The starting design was a 115-residue nanobody that sat in no reliably modelled position on its target, S-adenosyl-L-homocysteine hydrolase from Sphingomonadales.

Target sequence: MLSATPAAAQTEVESATQLRRLDMMLMVTSLRCRFGSDNFQAGYEAFKRRHAATLRTAAEQALADMTRRMGRKSAIHAFDRLSTGMANSYGLGHPQLGCAELKQAAEHLLTIDGRPALVAAANSLLDGGDGATLLAQR

Starting nanobody: EVQLVESGGGLVQTGDSLRLSCAASGSDIALYTSAWFRQAPGKQRELVARVLTEGFAIYADFAKVRFTISRDTAKQTVYLQMSSLRPEDTAVYYCAVSRRGTEYWGQGTQVTVSS

This is the structural model for those sequences.
Amino acid sequence: MLSATPAAAQTEVESATQLRRLDMMLMVTSLRCRFGSDNFQAGYEAFKRRHAATLRTAAEQALADMTRRMGRKSAIHAFDRLSTGMANSYGLGHPQLGCAELKQAAEHLLTIDGRPALVAAANSLLDGGDGATLLAQR
Amino acid sequence: EVQLVESGGGLVQTGDSLRLSCAASGSDIALYTSAWFRQAPGKQRELVARVLTEGFAIYADFAKVRFTISRDTAKQTVYLQMSSLRPEDTAVYYCAVSRRGTEYWGQGTQVTVSS
């Protein structure tokens, strides 16, 4: 019998979601940055290899949680919509980090050990994606 | 609630160095991503440098060689050391910190680099 407190389970799902978002953000921005001197596709592929087990577990946890809440067929569609949403959010680039900065970030991520540290980095790199620049522009 | 106050700006000549300071109060900046942005007249605000919560620094291309971001969590201060300043560095420089989608900004400090 598997038993977890609701708060602990939500924390694991929130962390898994942030890791999925990090992976998707790097994938989308690496494609956008593939032309020019700041191409970091090799860095993104190295990041995926370095953290393969952690990223796979996070994706499985996110899908399992969605399956529990809405059934498997609906969860697969919701998971695909999350992937499409991230592609739309970052398809025009990261709102604060250009290709040079993202290349630096991808290289830094290779040095990180363990899921908690990777989640902390994801939170830092995903923070300000939608809102961090708005005060400056007003 | 975090309050940020920038200082150290001013009028300098091409080639000069300048150190900007951002004094933080109200929370421990070790928990935050810290950054410097700049905004020149008529232009959009742009990132200069960012330091992640664990201390890794990320720089815009124009800043990589000439600028250094750092922080002193004991003094609750974020710094931007600028060297080899150029007229195109003229801007209002803003300090910002962010955590979990919440961000705080200072009022900015003017840096003017004369030819």
């Amino acid at each position: 019998m598997l038993s977890a407190t609701p708060a602990a389970a939500q924390t694991e799902v929130e962390s898994a979601t942030q890791l999925r978002r990090l992976d998707m953000m790097l994938m989308v921005t690496s494609l956008r940055c593939r032309f020019g001197s700041d191409n970091f596709q090799a860095g993104y592929e190295a990041f995926k290899r370095r953290h393969a087990a952690t990223l796979r577990t996070a994706a499985e946890q996110a899908l399992a949680d969605m399956t529990r809440r809405m059934g498997r067929k609906s969860a697969i569609h919701a998971f695909d919509r999350l992937s499409t949403g991230m592609a739309n959010s970052y398809g025009l680039g990261h709102p604060q980090l250009g290709c040079a900065e993202l290349k630096q970030a991808a290289e830094h991520l290779l040095t990180i050990d363990g899921r908690p540290a990777l989640v902390a980095a994801a939170n830092s790199l995903l923070d300000g994606g939608d809102g961090a620049t708005l005060l400056a522009q007003r | 609630e975090v309050q940020l106050v920038e200082s150290g700006g001013g009028l300098v000549q091409t080639g000069d160095s300048l150190r900007l300071s951002c004094a933080a109060s109200g929370s421990d900046i070790a928990l935050y991503t810290s950054a410097w942005f700049r905004q020149a007249p008529g232009k959009q605000r742009e990132l200069v440098a960012r330091v992640l919560t664990e201390g890794f620094a990320i720089y815009a291309d124009f800043a990589k060689v000439r600028f250094t971001i750092s922080r002193d969590t004991a003094k609750q201060t974020v710094y931007l050391q600028m060297s080899s300043l150029r007229p195109e560095d003229t801007a209002v420089y803003y300090c910002a910190v962010s955590r979990r989608g919440t961000e705080y900004w200072g009022q900015g400090t003017q840096v003017t680099v004369s030819s």

The structures and binding effects described here, however plausible, were computed rather than measured. Residues are numbered sequentially along each chain, not by an antibody scheme. Each round made one or more swaps in the template, the best design up to that point, and was judged against it.

The first round made S98D in the binder's CDR3 loop, and predicted affinity declined from that of the template. Neither the serine nor the aspartate version had a dependable placement, so contacts could not explain the cost of the added negative charge. S98 stayed.

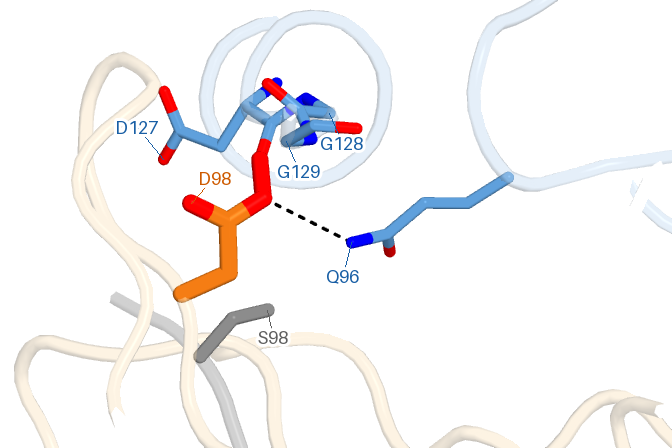
S98D, with the old side chain in gray, the new one in orange, and target residues Q96, D127, G128 and G129 in blue. Throughout, dashed lines are the polar contacts of just the one model drawn; the discussion ignores those that don't recur across predictions.

The likely effect of R100H, also in CDR3, was stronger computed binding. The nanobody now took up a defined position, with the backbone of its H100 hydrogen-bonded to target D127. Since that bond used the main chain, the shorter histidine may have helped by letting the loop settle. R100H entered the template.

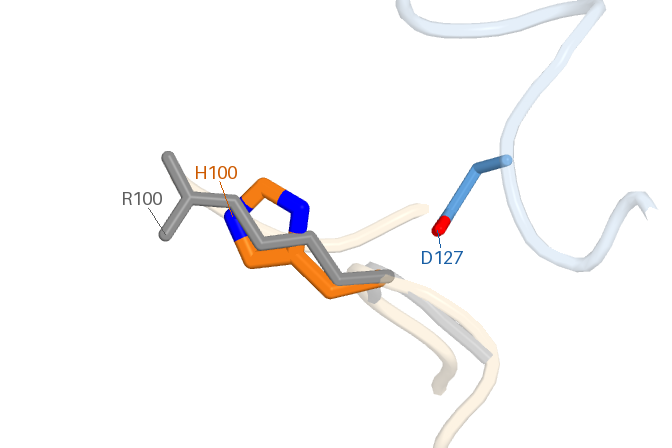
R100H beside target D127, with the old binder laid onto the new pose.

What L52M did, in CDR2, was reduce predicted binding. Leucine had rested against target S124 and L125, whereas with methionine the binder's placement became uncertain. Both are hydrophobic, which suggested that leucine's branched, less flexible shape mattered. L52 was retained.

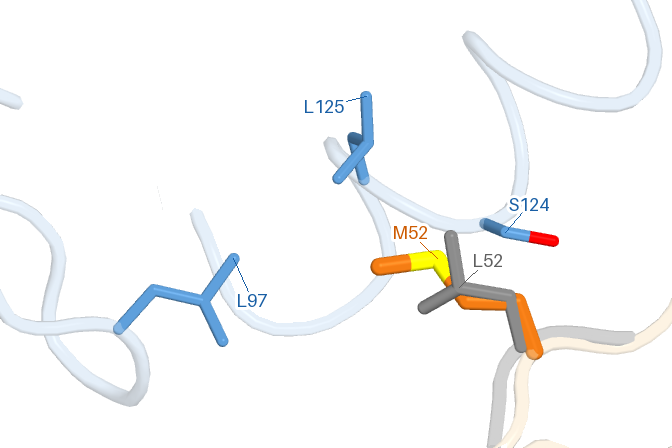
L52M with target L97, S124 and L125.

All told, the next variant, E54D in CDR2, was predicted to bind far more strongly. Glutamate had only grazed target H108, A121 and S124, but aspartate hydrogen-bonded to H108, and binder I58 gained contact with target Q104 and A105. With the charge unchanged, shortening the side chain by one carbon probably positioned the carboxylate better and let the loop seat more closely. The swap was carried forward.

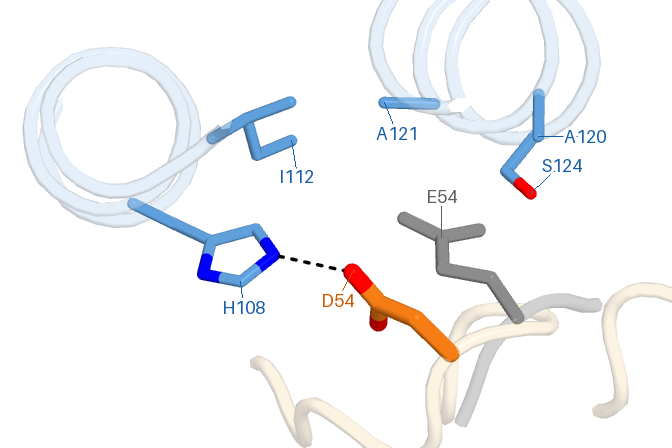
E54D among target H108, I112, A120, A121 and S124.

With R50K in CDR2, the modelled association seemed to improve. Arginine had hydrogen-bonded to target Q96 and leaned on target L97; lysine kept the bond but gave up the L97 contact. The contacts alone did not explain the gain, although a slimmer positive side chain may have fitted more easily. K50 joined the template.

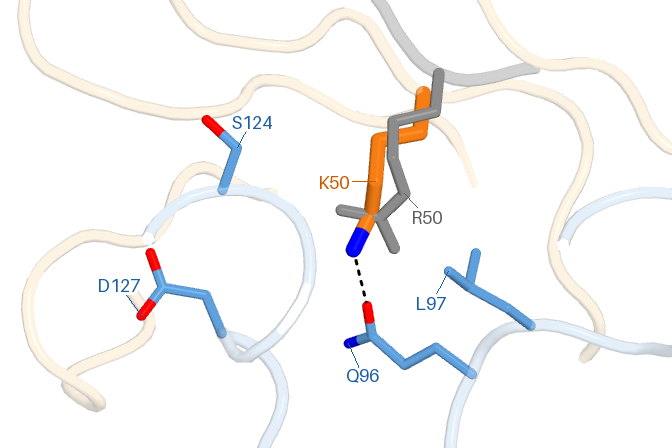
R50K with target Q96, L97, S124 and D127.

Swapping in L52F gave a far weaker predicted binder. Phenylalanine kept leucine's contacts with target S124 and L125 and also reached H108 and A121. Elsewhere, binder T33 gained a hydrogen bond to target S124, and binder I58 traded target A105 for L97. The ring may have pushed the interface out of its better arrangement, since more contact need not mean a better fit. Leucine stayed.

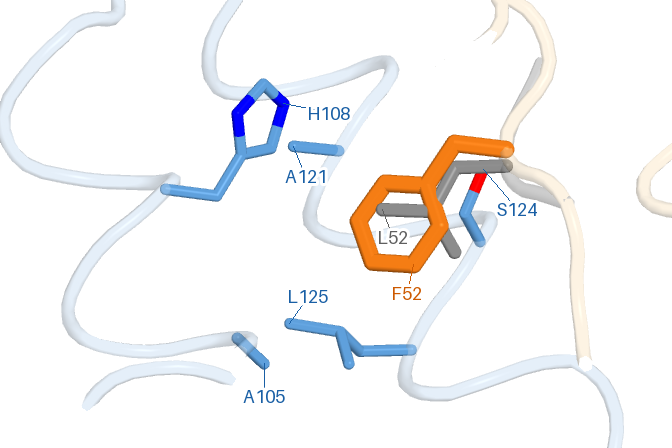
L52F among target A105, H108, A121, S124 and L125.

For D54L, predicted affinity fell steeply from that of the template. Leucine's side chain could not supply aspartate's hydrogen bond to target H108, and the binder no longer had a well-defined position. Together with the glutamate result, this suggested a need for both polarity and short reach. D54 was kept.

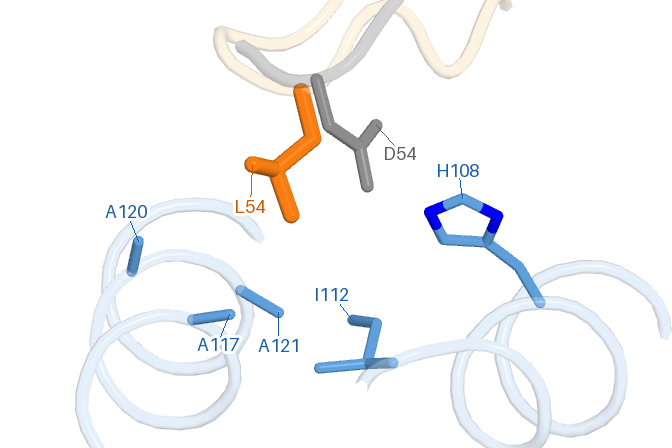
D54L with target H108, I112, A117, A120 and A121.

The expected effect of E103Q, in CDR3, was binding neither appreciably stronger nor weaker. Glutamine hydrogen-bonded to target Q96 just as glutamate had, so this contact apparently did not require a negative charge. The template kept E103.

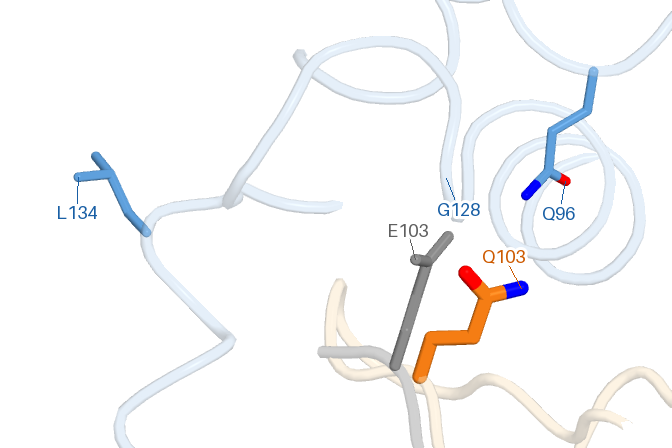
E103Q with target Q96, G128 and L134.

The next round combined I58S and Y59S in CDR2 with G101R in CDR3, and what they did was sharply reduce predicted binding. In the template, I58 had lain against target E101, Q104 and A105, while binder Y59 and G101 made backbone hydrogen bonds to target Q104 and D127, respectively. The variant could not be placed reliably. This round alone could not divide the blame, and none of the swaps was kept.

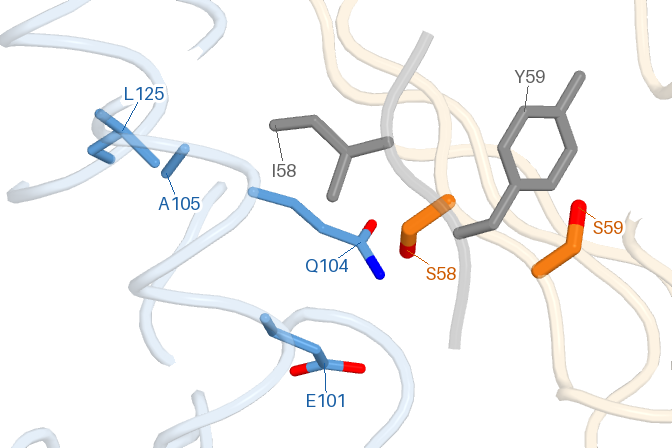
I58S and Y59S with target E101, Q104, A105 and L125.

Overall, the K50Y variant bound far more weakly in the prediction. Lysine's hydrogen bond to target Q96 gave way to one from tyrosine to the backbone of target S124. Binder E103 also lost its bond to Q96, and binder T33 its contact with S124. The bulky ring seemed to disturb more than its new bond repaid, and K50 remained.

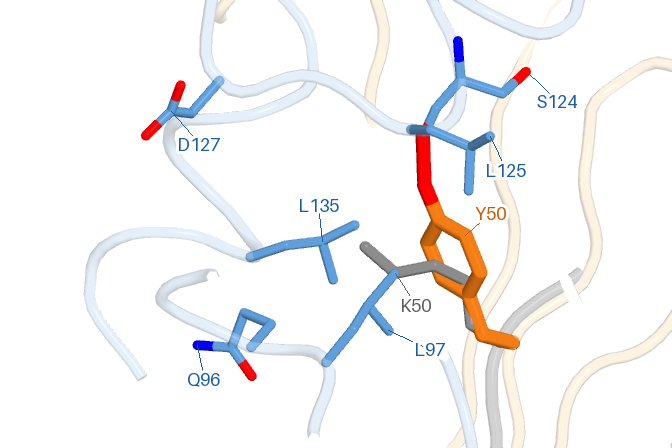
K50Y among target Q96, L97, S124, L125, D127 and L135.

With K50N, the computed association seemed to deteriorate greatly. Asparagine merely brushed target L97 and, though polar, was probably too short to reach Q96 as lysine had. Binder E103 exchanged its bond to Q96 for contact with target L134. A new hydrogen bond from binder T33 to target S124 apparently did not compensate, and the swap was dropped.

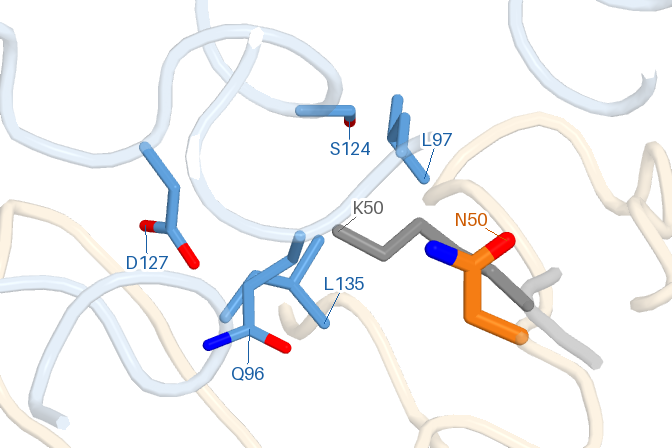
K50N with target Q96, L97, S124, D127 and L135.

Once I58S was swapped in alone, the nanobody ended up a far weaker predicted binder. Isoleucine had covered E101, Q104 and A105 on a target helix; with the small, polar serine, no dependable placement emerged. Loss of nonpolar bulk was the likely cause. This swap could have accounted for the earlier triple variant's decline, though that did not show its companions to be harmless. The template was unchanged.

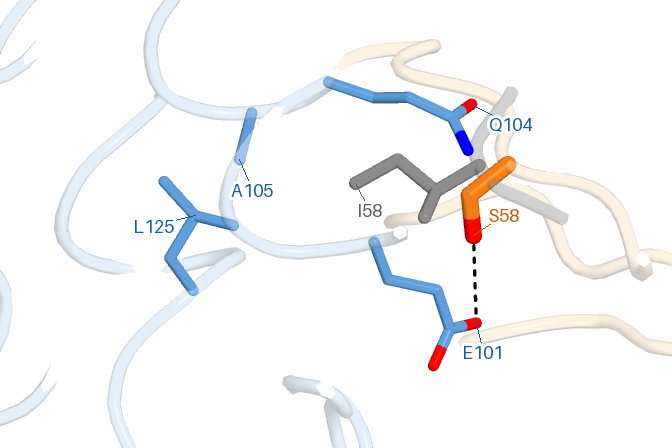
I58S with target E101, Q104, A105 and L125.

For F56N in CDR2, the affinity prediction showed a large decline from the template. Phenylalanine had lain against target H108, and with asparagine the binding position became uncertain. An aromatic ring offers histidine a broad, flat surface that a small amide presumably could not replace. F56 stayed.

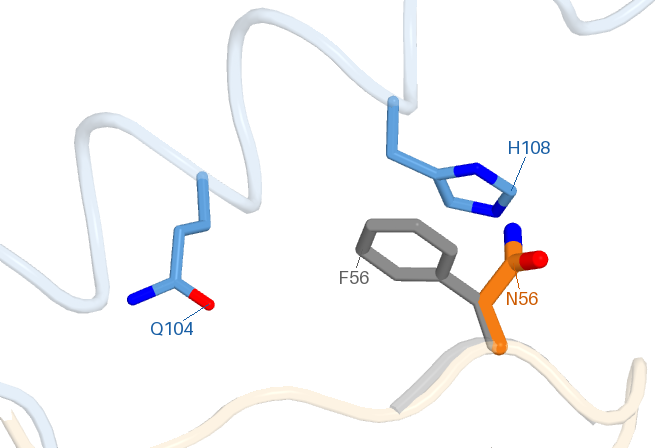
F56N near target Q104 and H108, with the variant laid onto the earlier design's pose.

The likely effect of K50L was much weaker modelled binding. Leucine could not repeat lysine's hydrogen bond to target Q96 and only skimmed L97. Binder F37 and E103 both lost hold of Q96, with E103 gaining contact with target L134, and binder T33 came away from target S124. Tyrosine, asparagine and leucine had all lost the Q96 bond, pointing to it as the reason a long, positive donor suited this position. Lysine was retained.

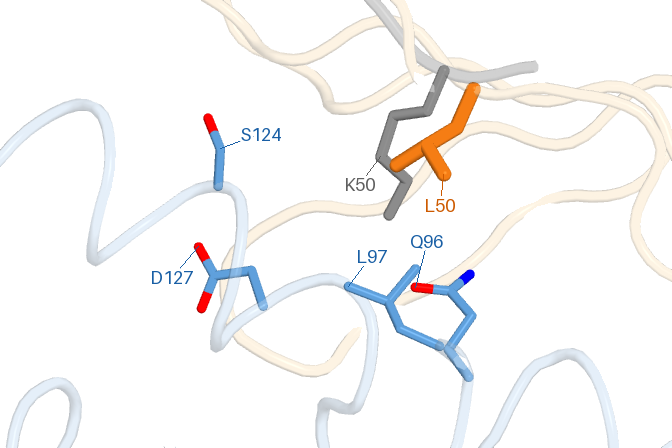
K50L with target Q96, L97, S124 and D127.

What D28N and L31D in CDR1 did, together with I58L in CDR2, was boost predicted binding. Neither CDR1 position touched the target steadily, before or after. Leucine at 58 kept isoleucine's contacts with target E101, Q104 and A105 and added L97, perhaps because it branches farther from the backbone. That offered a plausible explanation, but no swap was tested alone, so none could take the credit. All three entered the template.

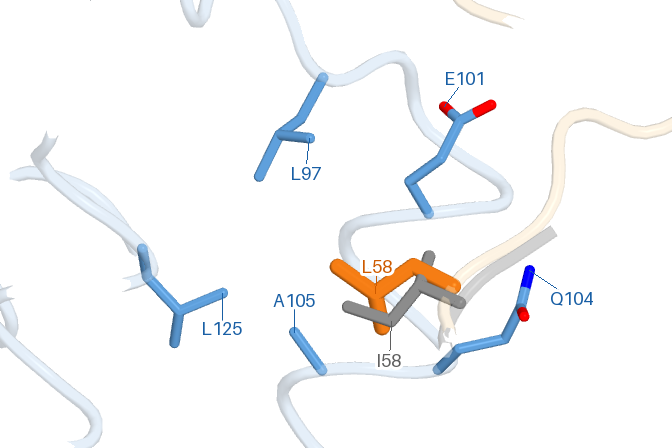
I58L among target L97, E101, Q104, A105 and L125.

All told, the L58K variant was expected to bind far more weakly. Leucine had spanned target L97, E101, Q104 and A105, while lysine left the binder without a settled position. Although target E101 offered an opposite charge, this patch appeared to prefer a nonpolar partner, as the serine result had also suggested. L58 was kept.

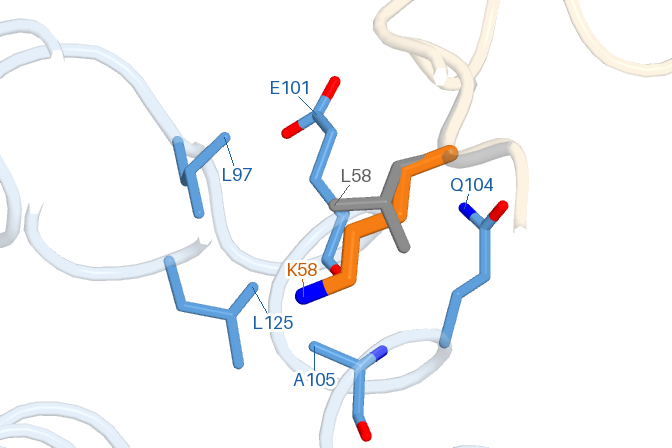
L58K near target L97, E101, Q104, A105 and L125, with the variant laid onto the earlier design's pose.

With L52E, the predicted association deteriorated severely. Leucine's fit against target S124 and L125 gave way to an uncertain placement, possibly because burying a carboxylate beside a leucine is costly. With methionine and phenylalanine also faring worse, the position seemed to select for both shape and nonpolar character. L52 stayed.

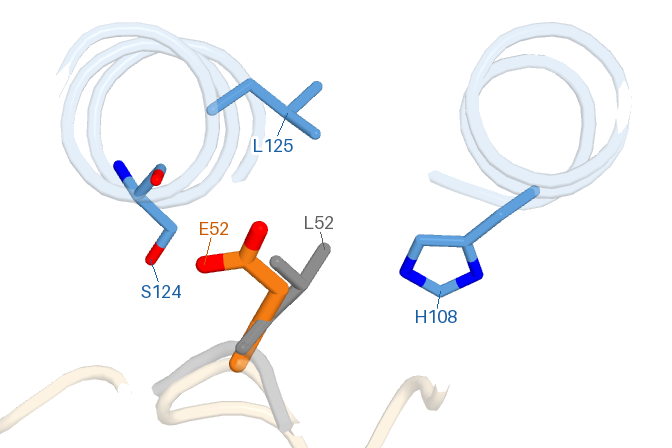
L52E near target H108, S124 and L125, with the variant laid onto the earlier design's pose.

Swapping in R99S, in CDR3, left a nanobody predicted to bind much like the template. Arginine had made only glancing contact with target D127, and serine formed a backbone hydrogen bond to it. The arginine side chain apparently contributed little, and the new bond brought no clear gain. The swap was not adopted.

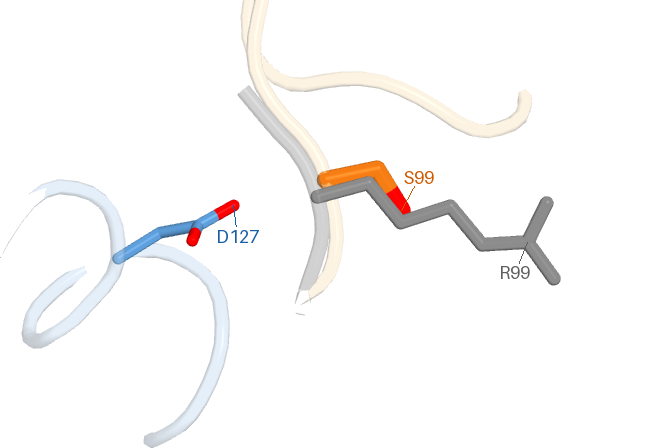
R99S beside target D127.

The best design overall carried D28N, L31D, R50K, E54D, I58L and R100H. It was predicted to bind far better than the starting nanobody, and its interface was modelled with confidence.

Final nanobody: EVQLVESGGGLVQTGDSLRLSCAASGSNIADYTSAWFRQAPGKQRELVAKVLTDGFALYADFAKVRFTISRDTAKQTVYLQMSSLRPEDTAVYYCAVSRHGTEYWGQGTQVTVSS

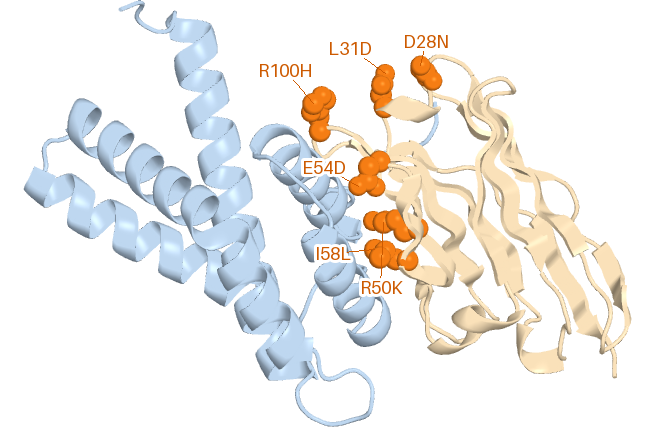
The whole final complex, with the target in pale blue, the binder in pale orange, and side chains that differ from the start as orange spheres.

Against this target, the predictions favor an interface carried largely by CDR2. They favor lysine at binder position 50 to hydrogen-bond to target Q96, and leucine at 52 to fit against target S124 and L125, beside binder T53, which hydrogen-bonds to S124. Target H108 is best met by a short aspartate at 54 and an aromatic ring at 56. Binder position 58 calls for a branched hydrophobic side chain over target L97, E101, Q104 and A105, with leucine in the best design.

In CDR3, the predictions favor histidine over arginine at 100, with binder H100 and G101 offering backbone bonds to target D127, and either glutamate or glutamine at 103 bonding to target Q96. Binder position 99 tolerates arginine or serine. Framework residues F37 and L47 add contact with target Q96 and E101, though neither was varied.

The predictions disfavor binder side chains at 50 that give up the Q96 bond, bulkier, more flexible or charged ones at 52, longer or nonpolar ones at 54, a small amide at 56, and polar or charged ones at 58. Above all, they favor close matching of side-chain length and shape over simply adding contacts.